# Mutating a nanobody against a Flavobacterium toxin

The target is a toxin from Flavobacterium, possibly a single domain of it: MKYRITEAAYNDLSDIYLYTFQNWSENQASKYFESIIEEIQLFSENPEKAKPMPKVGADFFYFRALSHYVFFKKNRETIEVVRILHKMMDFSQHLE

The starting nanobody, numbered sequentially rather than by an antibody scheme: EVQLVESGGGLVQPGGSLTLSCAASGFTISSYAMAWYRQAPGKKRELVAGVNVYGKTNYMDSVKGRFTISRDNAKNSVYLQMNSLRAEDTAVYYCAAFKIVSPNTRQLYWGQGTLVTVSS

In silico complex, binder last:
């Protein structure tokens, strides 16, 4: 199964990258980013392993990648990553 | 050519104020997360303030309430208002722009820096 990252999720990744770069090297920020991308790739191949979000919608799911949660919508042949939020955030205010 | 050019640094007494400006050329900042970093002699570069594409700001603890970051996408510029300056704010201040374009493409631009000296 393929994956797509929305503009909103790319903006989330940009924020994560700059925040990670604050007290770490660029190499460490790149590694954190690449780990998130790798988890997205793995869950695109096995989307049934992600947790459902029935209150948001029947086709919405999430999984954890490091200190963040990745939220996606499942289509027939793709997953669409809609947001990437820190695990300490209130998700109800950031998901639409 | 992509450039970020900082200006507004200088010598100021403790308690004083400065406004730093960062003008971007060769790209449009509207889709970039923007930040100010600083580096004092012998110290690591540290994030001072950031503003994302939605206008959400973040600050390091020691500058909260004293510094304000803002972006003006129409002028392709970012500003750092620095009030109640202290000697420990002495550093070279750098503007940065960051955008992830695709899983394999990241854009990170740095300015050349502007020196801020807080001294009696």

Every structure and binding outcome here comes from computation, not measurement.

## Trial 1: N52K and R106S

N52K with R106S is predicted to impair binding. In the parent sequence, the binder's N52 (CDR2) hydrogen-bonds to target D15. Its R106 (CDR3) lies against target Y17 and F33, hydrogen-bonds to S30 and forms a salt bridge with E34. The variant has no reliable docked model, but serine lacks arginine's reach and charge, and lysine may be too long to replace asparagine.

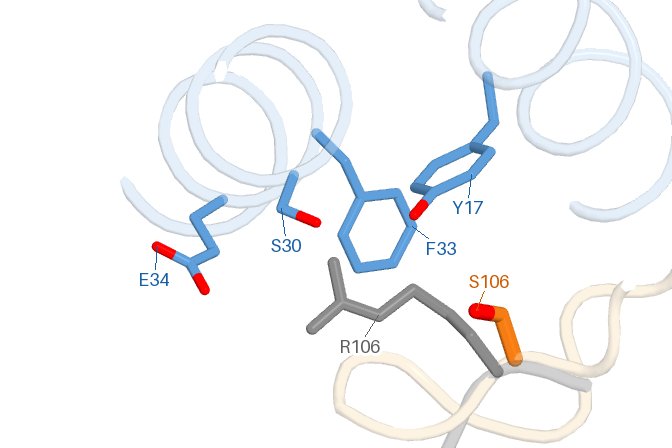
R106S, with the old side chain in gray, the new one in orange and target Y17, S30, F33 and E34 in blue. Here and below, any dashes link polar atoms that lie close in one sampled model; only those that persist from model to model count as bonds in the text.

## Trial 2: Y54L, F98W and S102M

The Y54L, F98W and S102M variant is expected to be a weaker binder. Y54 in CDR2 normally hydrogen-bonds to target N11, which a leucine side chain cannot do. In CDR3, F98 rests on target S14, Y17 and L18, while S102 grazes Y10 and F33. Larger residues could crowd these helical sites, though the new geometry is uncertain.

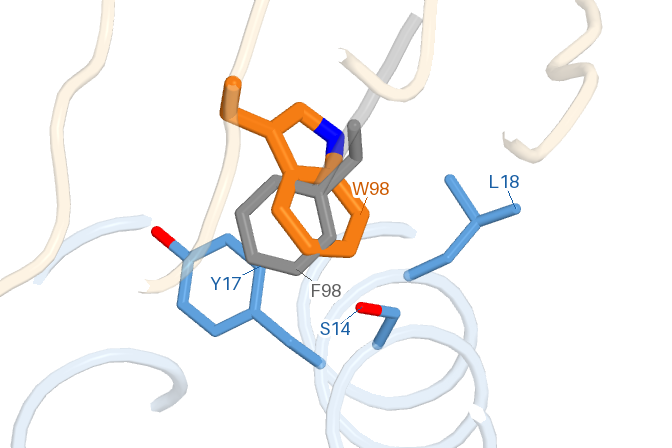
F98W beside target S14, Y17 and L18.

## Trial 3: K99R and S102T

K99R with S102T is predicted to be harmless but no better, so the parent sequence stays. Both CDR3 mutations are conservative. Arginine keeps the charge and the faint contact with target S14. Threonine keeps the hydroxyl and still brushes target Y10, though no longer F33.

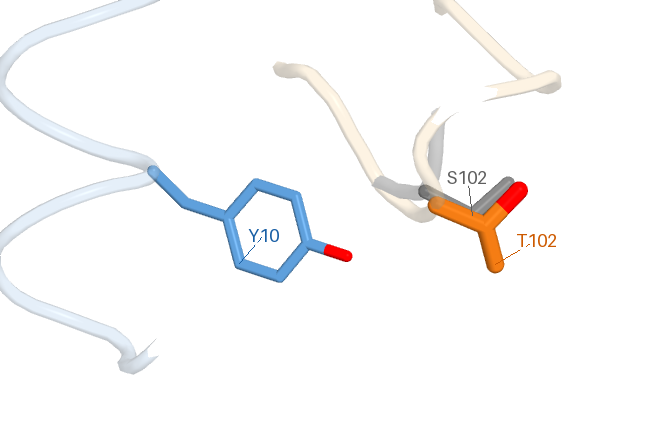
S102T next to target Y10.

## Trial 4: R106H and L108I

R106H with L108I is a predicted loss. Histidine is shorter than arginine and mostly neutral, making it a poor partner for target E34. L108, also in CDR3, only skims target F21 and E26. That makes R106H the likelier cause, although there is no dependable model to confirm it.

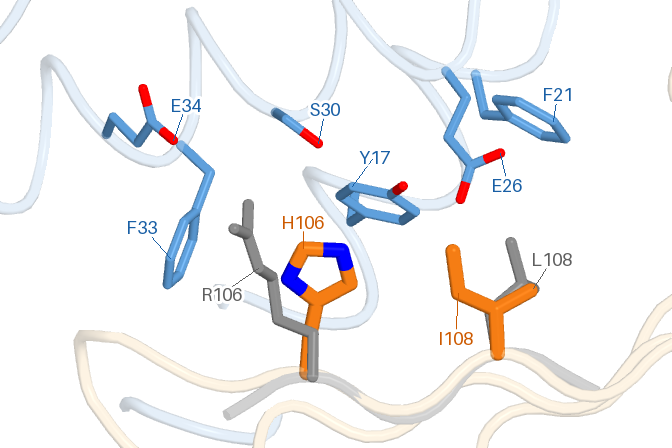
R106H and L108I among target Y17, F21, E26, S30, F33 and E34.

## Trial 5: A33I and F98Y

A33I with F98Y leaves predicted binding about the same, and neither is kept. In CDR1, isoleucine fits against target S14, D15 and L18, where alanine hardly reaches. Y98 retains target S14 and Y17 but gives up L18, which framework L47 picks up. The binder also loses the packing of R106 against target Y17 and of W110 against F21, so gains and losses may cancel.

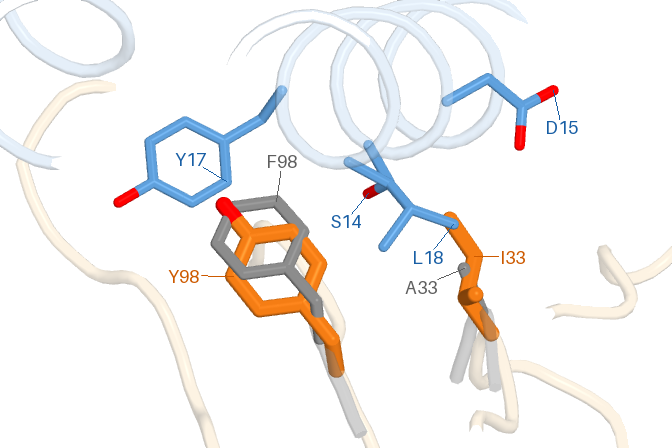
F98Y and A33I with target S14, D15, Y17 and L18.

## Trial 6: R106E and L108I

Combining R106E with L108I is predicted to be harmful. The complex cannot be modelled with confidence, but in the old arrangement glutamate would face target E34, replacing a salt bridge with repulsion. L108I again comes along, so its own effect remains unknown.

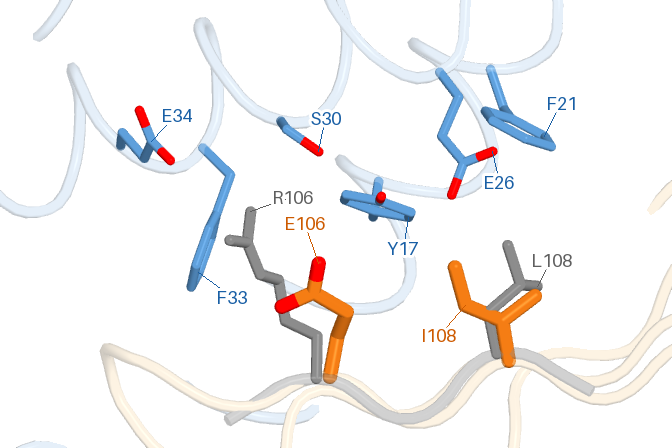
R106E and L108I near target Y17, F21, E26, S30, F33 and E34.

## Trial 7: K99N, S102F and P103V

K99N, S102F and P103V together are predicted to impair binding. Of these CDR3 residues, P103 makes the substantial contact, nestling against target Y3, Y10 and I37. Valine is also hydrophobic but lacks the ring that restrains the backbone, and phenylalanine adds bulk next door. The loop may change shape, though no trustworthy structure emerges.

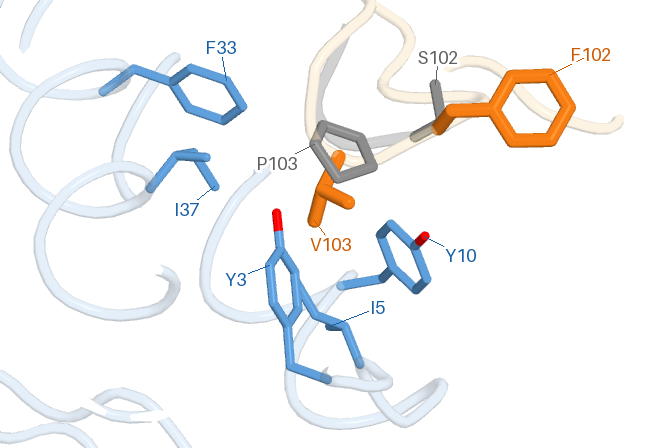
P103V and S102F with target Y3, I5, Y10, F33 and I37.

## Trial 8: V101I, Q107Y and L108S

V101I, Q107Y and L108S, all in CDR3, are predicted to be neutral and are not carried forward. Position 101 still grazes target Y10, 107 still has no steady partner, and S108 brushes only E26. The binder's A35 and L47 gain packing with target L18, while F98 loses S14 and R106 loses its Y17 packing and S30 hydrogen bond. The salt bridge survives, hinting that it matters more than those other R106 contacts.

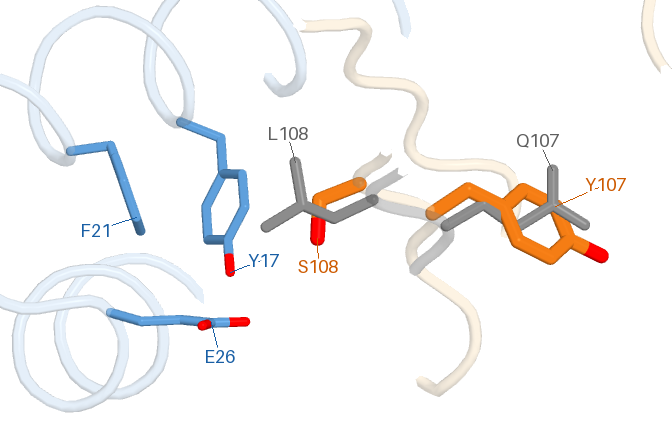
L108S and Q107Y alongside target Y17, F21 and E26.

## Trial 9: N52Y, Y54N and R106W

With N52Y, Y54N and R106W, the nanobody is expected to be a weaker binder. The original side chains make polar contacts with target D15, N11 and E34, respectively. Tryptophan cannot form the salt bridge, and the CDR2 swaps change the reach of both hydrogen-bonding groups. With the binding mode unresolved, any of them could be responsible.

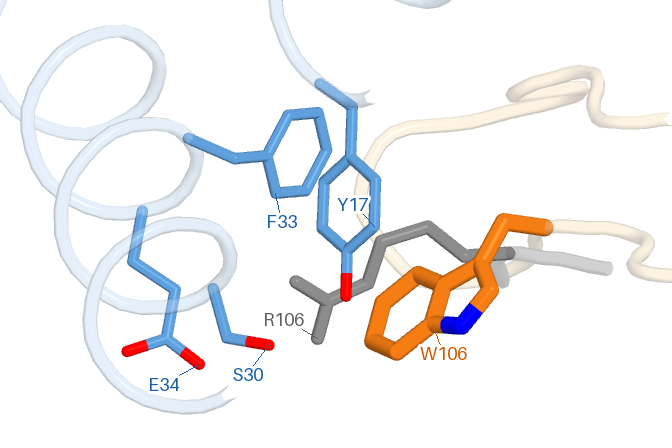
R106W with target Y17, S30, F33 and E34.

## Trial 10: K56N, K99S and S102V

K56N, K99S and S102V give a predicted loss. K56 in CDR2 has only a glancing contact with target M89, and K99 and S102 are similarly peripheral. These contacts do not explain the result, and the variant cannot be placed reliably. Removing positive charges or the hydroxyl at 102 might matter indirectly.

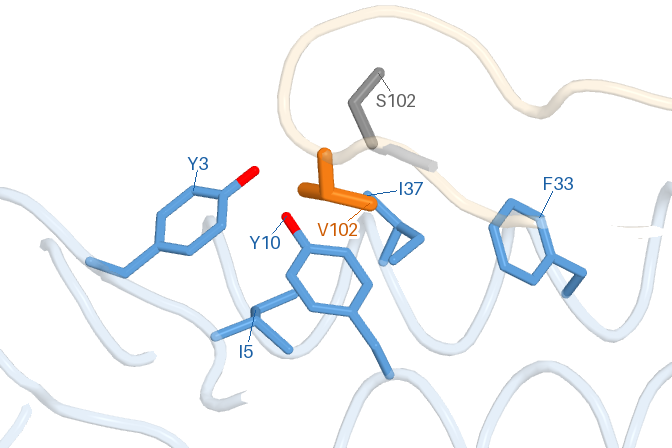
S102V near target Y3, I5, Y10, F33 and I37.

## Trial 11: Y54N, S102W and P103Y

The set Y54N, S102W and P103Y is predicted to be harmful. Asparagine offers target N11 less surface than tyrosine does, and large aromatics replace the compact serine and proline beside target Y10, F33 and I37. Crowding is plausible, but the model is too uncertain to show it.

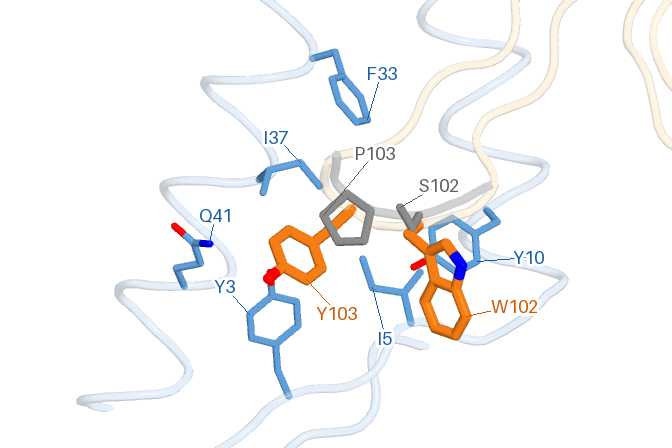
P103Y and S102W with target residues including Y3, Y10, F33 and I37.

## Trial 12: Y54L, I100N and L108Q

Y54L, I100N and L108Q produce a large predicted loss. I100 in CDR3 normally sits among target Y10, L13, S14 and F33, with its backbone hydrogen-bonded to S14. Burying a polar amide in that mostly hydrophobic site is probably costly. No convincing complex is obtained, however, and losing Y54's bond to target N11 or making 108 polar could contribute.

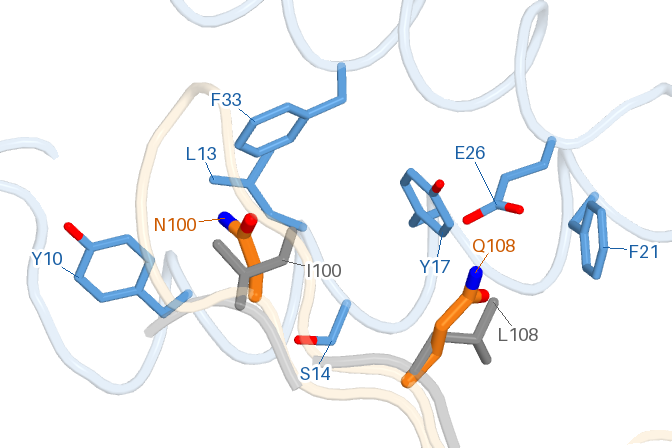
I100N and L108Q, overlaid on the parent's pose, with target Y10, L13, S14, Y17, F21, E26 and F33.

## Trial 13: A33S, V53I and S102I

A33S, V53I and S102I are together predicted to impair binding. V53 in CDR2 leans on target N11, while A33 only just reaches D15 and L18. Isoleucine may be too large at 53 or, as earlier hydrophobic replacements suggest, unsuitable at 102. The variant's contacts are uncertain, and the effects cannot be separated.

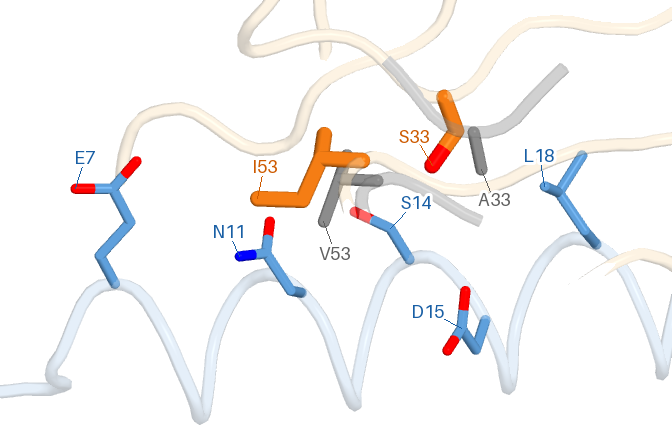
A33S and V53I beside target E7, N11, S14, D15 and L18.

## Trial 14: K99N and S102W

The K99N and S102W variant is expected to be a much weaker binder. Both original residues touch the target only lightly and the variant has no credible pose, so contacts cannot account for such a drop. One possibility is that the mutations distort the loop that positions the binder's I100 and P103.

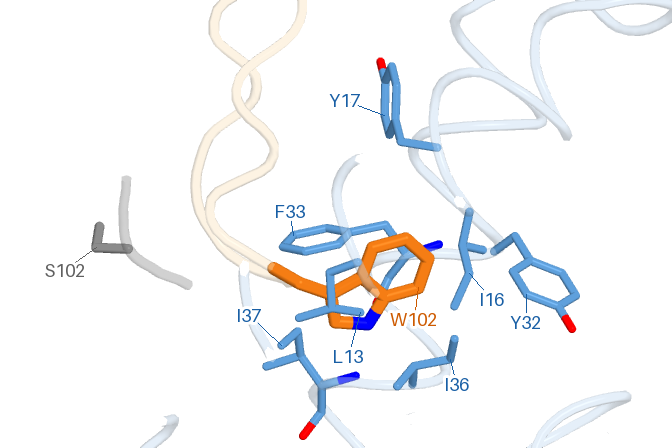
S102W, superimposed on the parent's pose, with target residues including L13, Y17, F33 and I37.

## Trial 15: Y54F and F98W

Y54F with F98W is a predicted loss. Phenylalanine keeps the ring at 54 but drops the hydroxyl, the likely hydrogen-bond partner of target N11. Tryptophan may be too big for the surface formed by target S14, Y17 and L18. Neither idea has a firm model behind it, and as in trial 2, both positions change together.

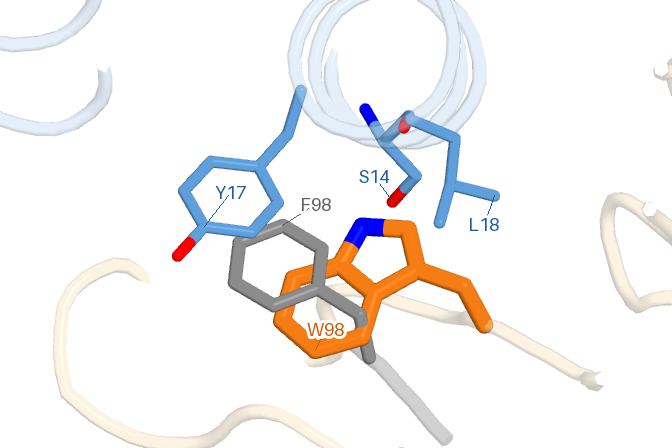
F98W against target S14, Y17 and L18.

## Trial 16: N58I and K99R

N58I with K99R is predicted to improve binding greatly, and this variant becomes the parent sequence. N58 in CDR2 has no steady target contact, whereas I58 packs against Y19, giving that aromatic ring a nonpolar partner. R99, like the lysine, only brushes target S14. Since K99R also appears in the neutral trial 3, N58I is the likelier driver, though it is never tested alone.

The wider interface shifts too. The backbone of binder M34 gains a hydrogen bond to target Y19, framework Y37 packs against target W24, and framework R45 forms a backbone-to-backbone hydrogen bond with W24. These gains apparently outweigh the packing that binder L47, I100 and R106 lose with target Q22, S14 and Y17, respectively.

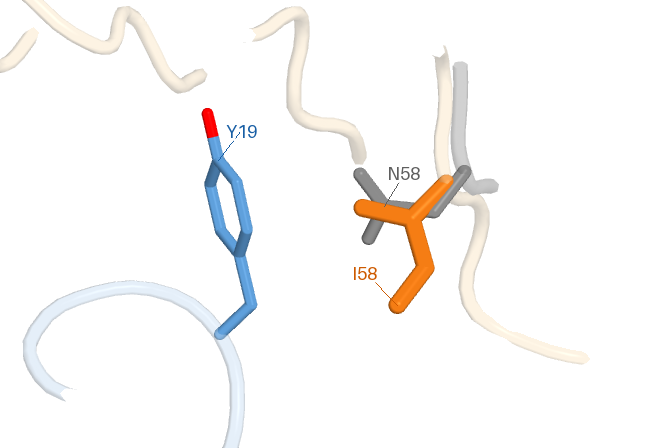
N58I next to target Y19.

## Trial 17: A33S, F98V and Q107R

A33S, F98V and Q107R bring a large predicted gain, and all three join the parent sequence. Where alanine makes only faint contacts, S33 packs against target S14 and Y19 and hydrogen-bonds to both the side chain and backbone of D15. V98 keeps phenylalanine's contacts with target S14, Y17 and L18, while R107, like the glutamine, has no steady partner.

Binder A35 now meets target L18, and I100 adds packing with S14 and Y17, so the smaller valine may let the surfaces settle together. A33S also appears in the predicted loss of trial 13, so any benefit from its hydroxyl either depends on context or is outweighed there.

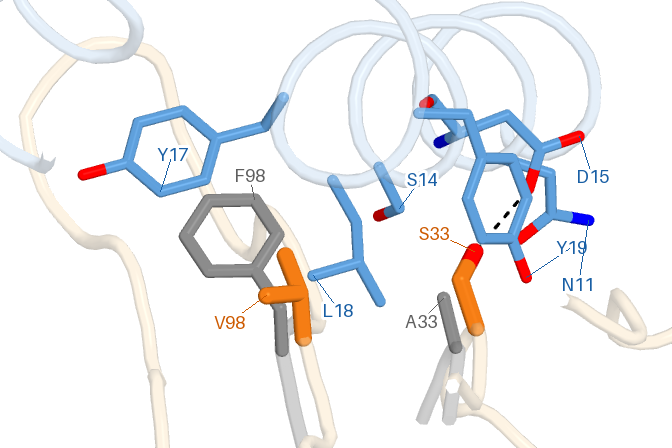
A33S and F98V among target N11, S14, D15, Y17, L18 and Y19.

## Trial 18: S33R and A35L

S33R with A35L is predicted to be very harmful, so the parent sequence stays. Both small CDR1 residues already sit against the target helix, S33 at S14, D15 and Y19, and A35 at L18. Arginine could in principle pair with D15, but it removes the serine hydroxyl and needs far more room, just as leucine adds bulk nearby. Overcrowding is an inference, since the variant has no reliable pose.

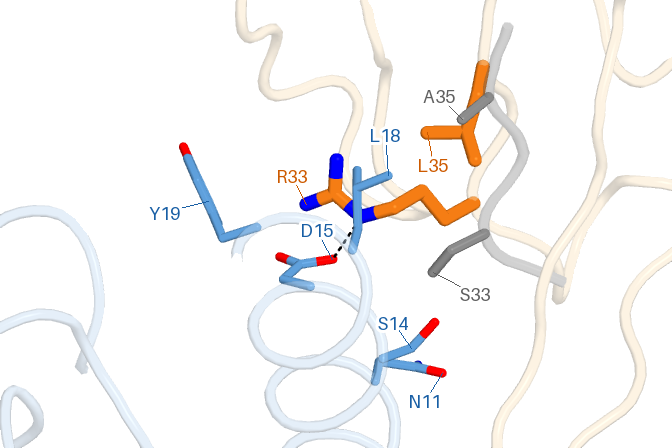
S33R and A35L with target N11, S14, D15, L18 and Y19.

## Trial 19: V101L, P103W and L108D

V101L, P103W and L108D are predicted to impair binding severely and are dropped. L101 grazes target Y10 much as valine does. W103 keeps target I37 but loses proline's contacts with Y3 and Y10. L108, which in this parent rests on target W24, becomes an aspartate close to the like-charged E26.

The framework also lets go: binder Y37 and R45 lose their contacts with target W24, and K44 loses N23. A new hydrogen bond from R106 to target Y17 does not compensate. Lost packing and charge repulsion probably both contribute.

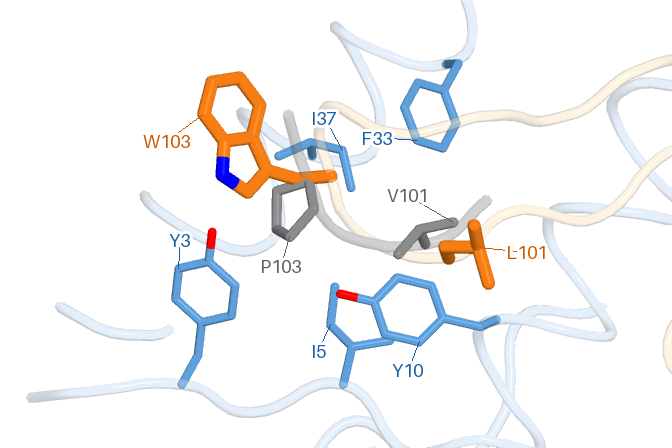
P103W and V101L near target Y3, I5, Y10, F33 and I37.

## The resulting design

The best design by predicted binding comes from trial 17. It carries A33S, N58I, F98V, K99R and Q107R, has a confidently modelled interface, and is expected to be a much stronger binder than the starting nanobody.

Its sequence: EVQLVESGGGLVQPGGSLTLSCAASGFTISSYSMAWYRQAPGKKRELVAGVNVYGKTIYMDSVKGRFTISRDNAKNSVYLQMNSLRAEDTAVYYCAAVRIVSPNTRRLYWGQGTLVTVSS

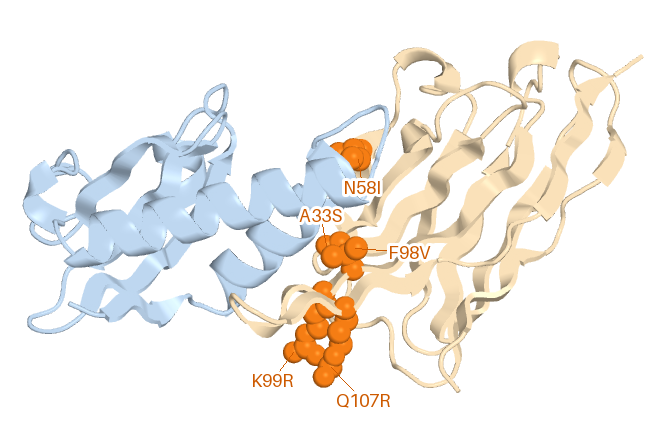
The whole final complex, with the target in pale blue, the binder in pale orange and side chains that differ from the start as orange spheres.

## What this target wants from a binder

The predictions favor a close fit along the target helix from Y10 to Y19. Its polar N11 and D15 take hydrogen bonds from the binder's Y54, N52 and S33. The surrounding surface suits aliphatic binder residues: I100 among Y10, L13 and F33, V98 and A35 against L18, and I58 against Y19. Both large predicted gains come with new contacts to target Y19.

On the neighbouring helix, the models favor the binder's compact P103 against I37, where it also reaches Y3 and Y10, and a long, positive R106 to pair with E34. The target loop from Q22 to W24 is held by binder Y37, K44, R45, L47, L108 and W110, through backbone hydrogen bonds and hydrophobic packing around W24. Binder positions 101 and 107 contribute little direct contact and appear more tolerant.

The predictions disfavor variants that replace N52, Y54, P103 or R106, make 100 polar, or put tryptophan at 98 or a hydrophobic residue at 102. They also argue against enlarging 33 and 35 together or placing an acid near target E26 or E34. Because every trial combines mutations, these preferences are inferred from patterns rather than established for each position alone.